# Tracing edits to a minibinder against a bacterial deaminase-reductase domain

The target was a bacterial bifunctional deaminase-reductase C-terminal domain-containing protein from Actinomycetes.

Target sequence: MVNAEGHVGSPTKEVGLRKLSYFIGMSLDGYIAGPDGEIQFLLDQVSPAYLEYLKTEWPETLATPGRQYFGCDDAENTRYDTVLMGRATYALGLKDGVVDPYAHLSTYVFSRSLTQPPHASVQLVTGDPVAKVRELKRRDGLGIWLCGGGDLAGQLAEEIDELVIKTYPVLAGAGIRMVSGEFAARQFELIESRSFDNGAVVAKYARKR

Starting binder sequence: SKEENRERLARGARESGLTVDEYLEHVARILLKYLIYPSGAPPANEEEQVRKAAELLRRYNRMIEAQD

All structures and binding effects here are computed estimates that only experiments could confirm.

## 1. Positions 30, 59 and 60

The first mutant combined I to V at position 30, R to S at position 59 and Y to K at position 60. In the parent, here the starting binder, I30 touched target P65, D96 and V98, and R59 touched target P48. Binder Y60 lay against target P48, L51 and F70 and hydrogen-bonded to E52.

For this binder, the edits were predicted to hinder binding severely, and they were dropped. The mutant could not be placed reliably on the target. Losing the well-surrounded tyrosine ring was a plausible cause, though no edit was tested alone.

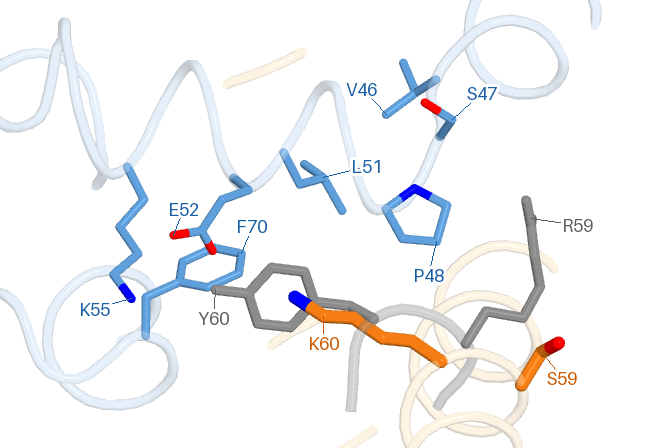
Y to K at position 60 and R to S at position 59 near target P48, L51, E52 and F70, with old side chains gray, new ones orange and target residues blue. Throughout, dashed lines are the polar contacts of just the one model drawn; a bond that most other predictions lack is treated as absent in the text.

## 2. Position 16

The edit was S to R at position 16, where the first helix had no consistent contact with the target.

Next to the parent, this mutant was predicted to bind better, and it became the new parent. Binder R16 hydrogen-bonded to target Q68, probably because arginine could span a gap that serine could not.

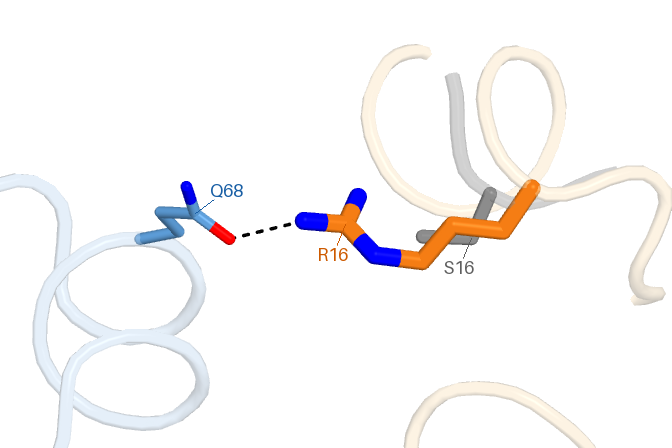
S to R at position 16, with target Q68.

## 3. Position 44

This mutant changed A to K at position 44, a loop residue that only grazed target D36, G37 and E38.

With lysine introduced, predicted affinity held steady, and the parent stayed. Binder K44 rested against target D36 without forming a salt bridge, which may explain why the added charge earned nothing.

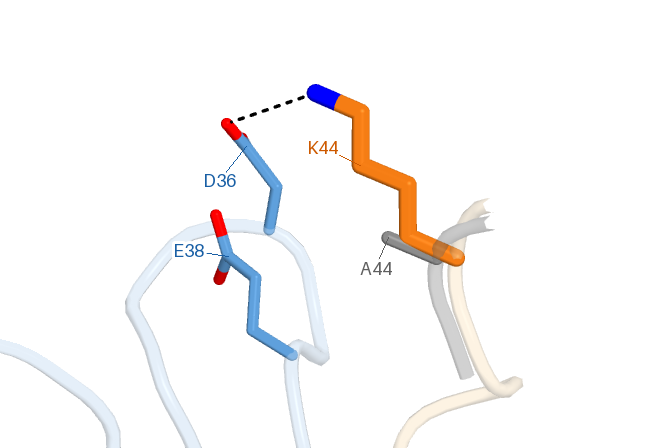
A to K at position 44, beside target D36 and E38.

## 4. Position 37

Next came Y to F at position 37, removing the hydroxyl from a loop residue that touched target A33 and I39.

With phenylalanine, the binder was expected to bind just as tightly, and the edit was not kept. The ring now met target I39, L42 and L43, while binder A53 lost target L43. The hydroxyl seemed dispensable, with one set of nonpolar contacts traded for another.

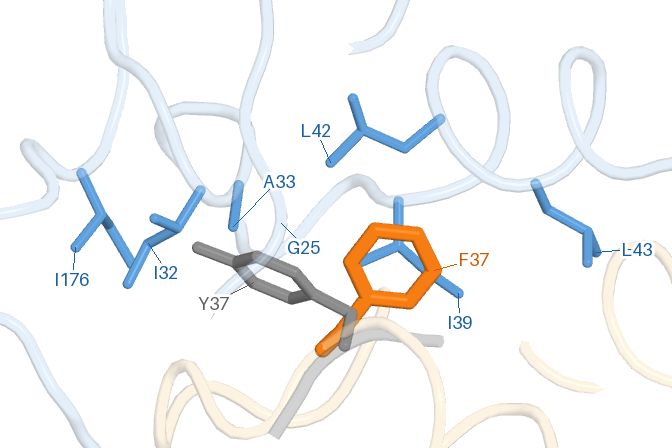
Y to F at position 37, among target A33, I39, L42 and L43.

## 5. Position 34

The edit was Y to S at position 34, in the second helix. The tyrosine hydrogen-bonded to the backbone of target T89, Y90 and G93 and nestled against L92, P101 and Y102.

When serine was introduced into the parent, modelled binding weakened, so the edit was discarded. Binder S34 touched only target A63, and the salt bridge from binder R29 to target D96 disappeared. Serine retained a hydroxyl but was probably too short to reach the same backbone or fill the ring's space.

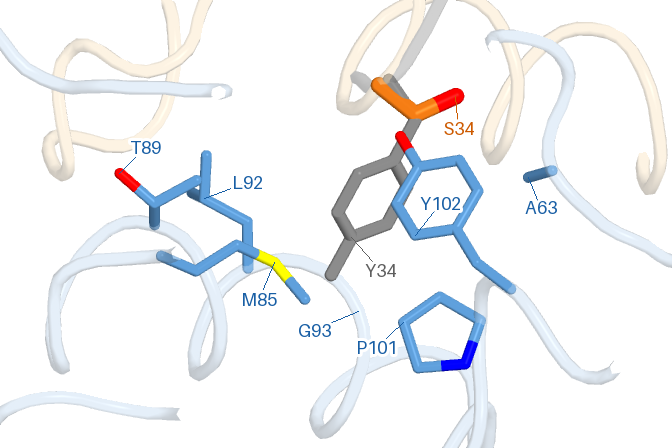
Y to S at position 34, with target A63, T89, G93, P101 and Y102.

## 6. Positions 33, 39 and 63

This mutant combined K to V at position 33, S to V at position 39 and M to I at position 63. Binder K33 formed a salt bridge with target D96 and a hydrogen bond to the L92 backbone. Binder S39 touched target I32, and binder M63 touched target P48 and A49.

For this binder, the combination hindered predicted binding and was dropped. Binder V33 still touched target L92, V39 added target A33, and I63 kept only target P48. Losing lysine's polar interactions may have mattered most, but the edits were not separated.

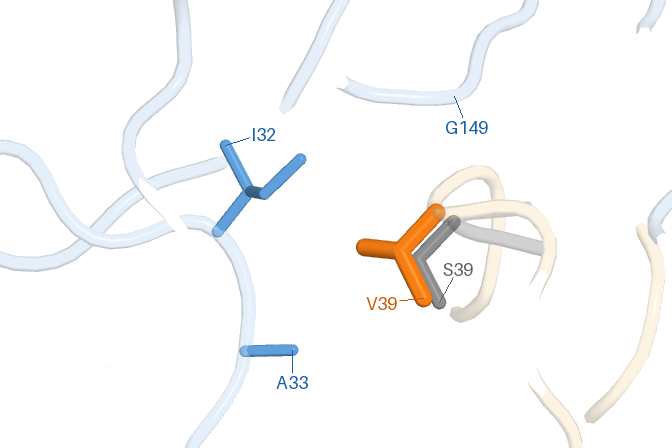
S to V at position 39, near target I32, A33 and G149.

## 7. Positions 24, 35 and 37

The edits were L to E at position 24, L to K at position 35 and Y to R at position 37. Binder L24 had touched target Y69, L35 target L54, and Y37 target A33 and I39.

Next to the parent, the mutant was computed to bind worse and was set aside. Binder E24 hydrogen-bonded to target Y69, but K35 sat near the like-charged target K166, and R37 made only glancing contacts. Putting charges into nonpolar contacts was the likely problem, though no single edit could be blamed.

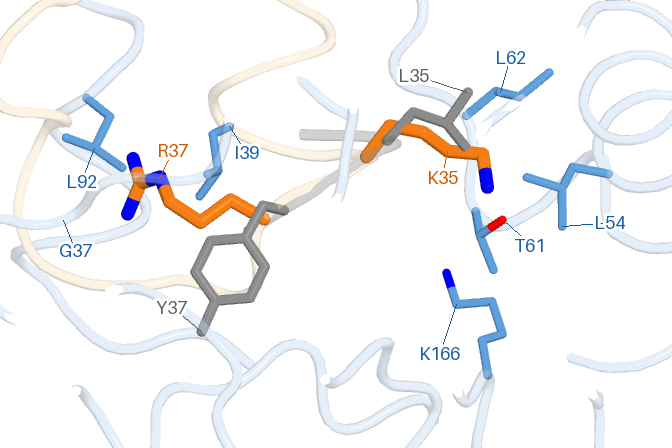
Y to R at position 37 and L to K at position 35, with target I39, L54 and K166.

## 8. Position 9

This mutant changed L to P at position 9, where the first helix leaned on target Y69.

With proline introduced, computed affinity held steady, and the parent remained. Binder P9 still touched target Y69, although binder L57 no longer did. Proline usually strains a helix, so this tolerance deserved caution.

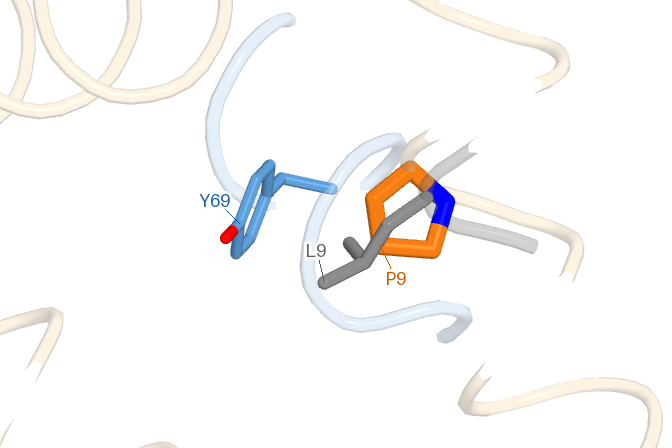
L to P at position 9, beside target Y69.

## 9. Position 37

The edit was Y to S at position 37, replacing the ring that lay against target A33 and I39.

With serine, the binder was expected to bind more tightly, and this mutant became the parent. Binder S37 hydrogen-bonded to the backbone of target I32 and still touched I39. Binder L32, I36 and S39 gained contacts with target L43, L42 and I176, respectively, although the R29 salt bridge was lost. A small polar residue perhaps let the loop settle in a way that neither aromatic ring allowed.

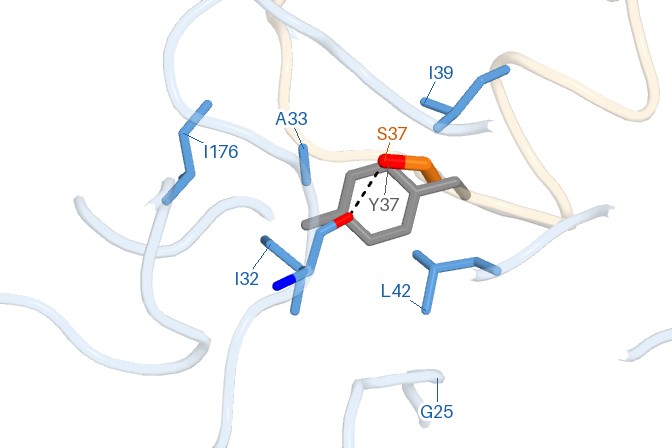
Y to S at position 37, among target I32, I39, L42 and I176.

## 10. Positions 24, 38 and 61

This mutant combined L to Y at position 24, P to A at position 38 and N to S at position 61. Binder L24 grazed target Y69, and binder N61 hydrogen-bonded to it. Binder P38 touched target I24 and C147, with its backbone bonded to T89.

When these edits entered the parent, predicted binding was essentially unchanged, and none was kept. Both hydrogen bonds survived. Binder Y24 lay against target Y69, while A38 lost target I24, so small gains and losses may have cancelled.

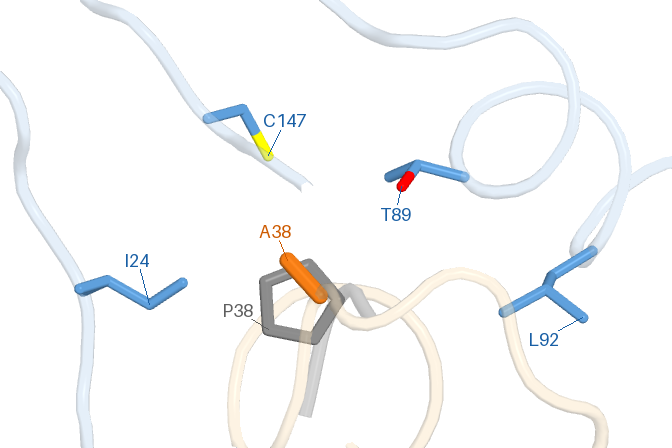
P to A at position 38, with target I24, T89 and C147.

## 11. Position 52

The edit was K to R at position 52, where the third helix hydrogen-bonded to target Q40.

For this binder, the edit was predicted to be binding-neutral, so the parent stood. Binder R52 kept that bond and added a salt bridge with target D44. Surface salt bridges compete with water, which may have limited the benefit.

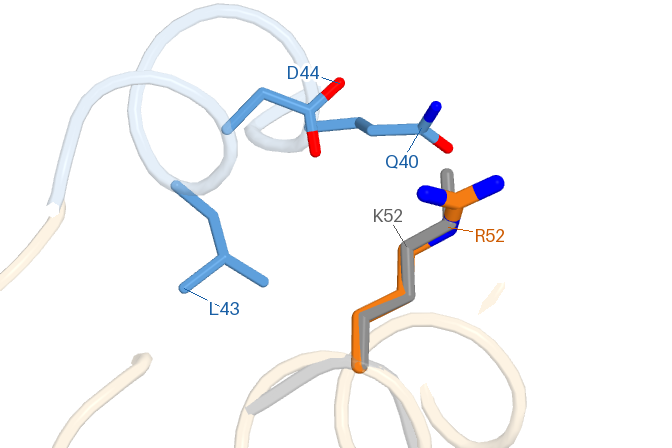
K to R at position 52, near target Q40, L43 and D44.

## 12. Position 24

This mutant changed L to I at position 24, where leucine only brushed target Y69.

Next to the parent, it was modelled to bind equally well and was not carried forward. Binder I24 made fuller contact with target Y69, but this position seemed to contribute little.

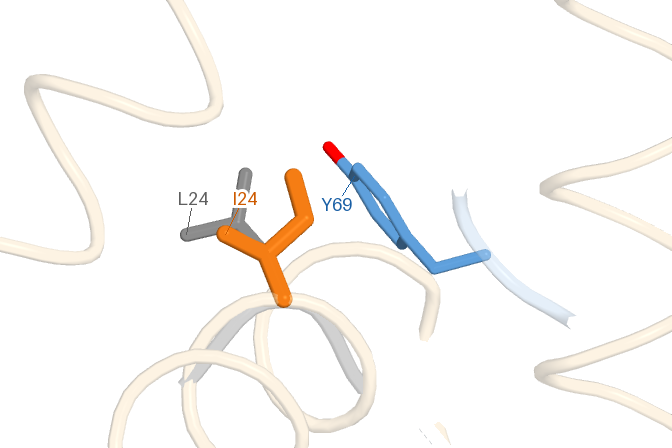
L to I at position 24, beside target Y69.

## 13. Position 26

The edit was H to F at position 26, a second-helix residue resting against target D96.

With phenylalanine introduced, predicted affinity stayed level, and the parent was retained. Binder F26 met the nonpolar target residues P65 and V98, but binder Y34 lost its hydrogen bond to target T89, possibly offsetting the gain.

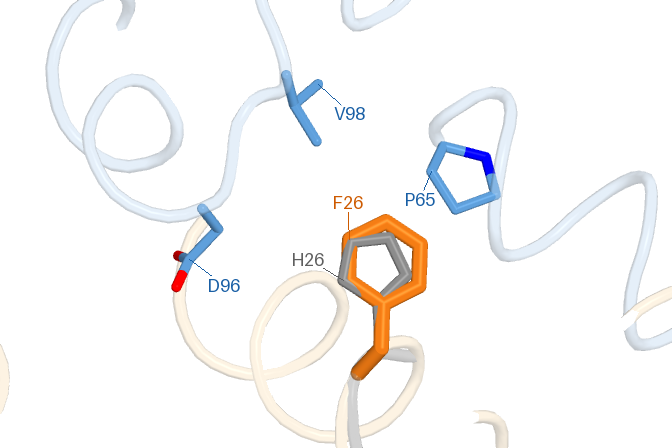
H to F at position 26, with target P65, D96 and V98.

## 14. Positions 57, 59 and 61

This mutant combined L to D at position 57, R to V at position 59 and N to I at position 61. Binder L57 touched target Y69 and F70, R59 touched target P48, and N61 hydrogen-bonded to target Y69.

With these edits, the binder was expected to bind far less tightly, and they were rejected. No dependable bound arrangement emerged, leaving the new contacts unknown. Burying aspartate against aromatic rings was a likely cost, though the other edits may have contributed.

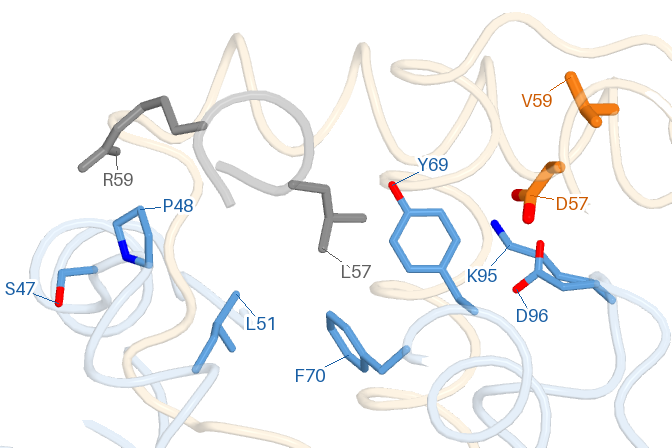
L to D at position 57 and R to V at position 59, laid onto the parent's pose near target P48, Y69 and F70.

## 15. Positions 9, 26 and 52

The edits were L to I at position 9, H to F at position 26 and K to R at position 52. The old residues contacted target Y69, D96 and Q40, respectively.

When these were introduced into the parent, predicted binding improved, and all were kept. Binder I9 retained target Y69, F26 met target P65 and V98, and R52 paired with target D44. Binder R29 also regained its salt bridge to target D96. The edits at positions 26 and 52 had each been neutral alone, so small gains may have added up, or isoleucine, never tested alone, may have helped.

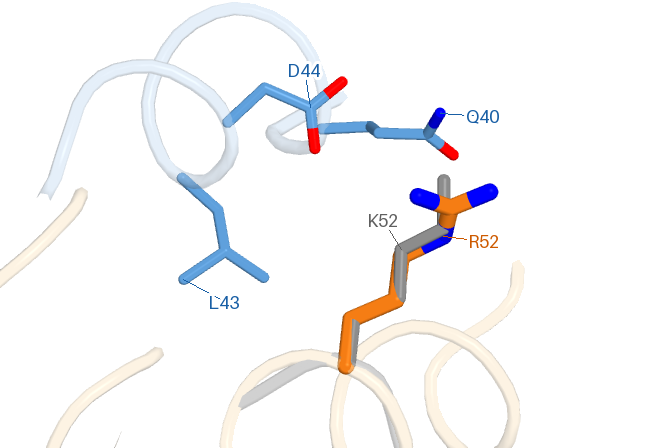
K to R at position 52, with target Q40, L43 and D44.

## The resulting design and what the target favored

Best binder sequence: SKEENRERIARGARERGLTVDEYLEFVARILLKYLISPSGAPPANEEEQVRRAAELLRRYNRMIEAQD

This design carried I9, R16, F26, S37 and R52 and was predicted to bind far better than the starting binder.

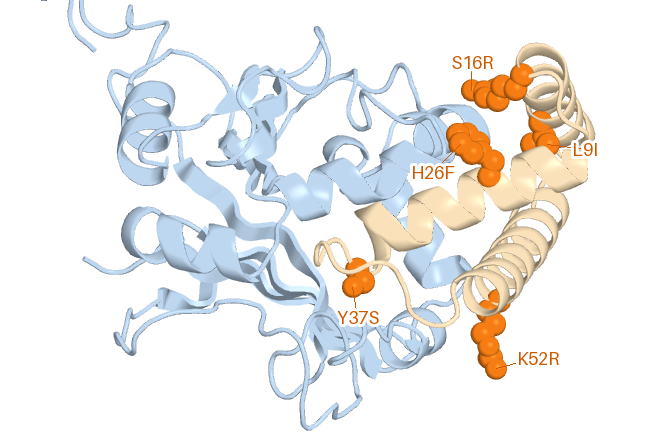
The whole final complex, with the target pale blue, the binder pale orange and side chains that differ from the start as orange spheres.

The predictions favored tyrosine at binder position 34, filling the space by target P101 and Y102 while bonding to the backbone. They also favored a small hydrogen-bonding residue at position 37 and a long one at position 16 that could reach target Q68. Single edits supported each of these choices.

Combined edits suggested, less directly, keeping binder K33 beside target D96, and hydrophobic or aromatic residues at binder positions 35, 57 and 60 against target L51, L54 and F70. Binder I9, F26 and R52 were favored as a set.

The predictions argued against shrinking binder Y34, and against combinations that removed the charge at position 33 or placed charges at positions 35, 57 or 60. The largest predicted losses came from mutants that put a charge on the third helix's hydrophobic face.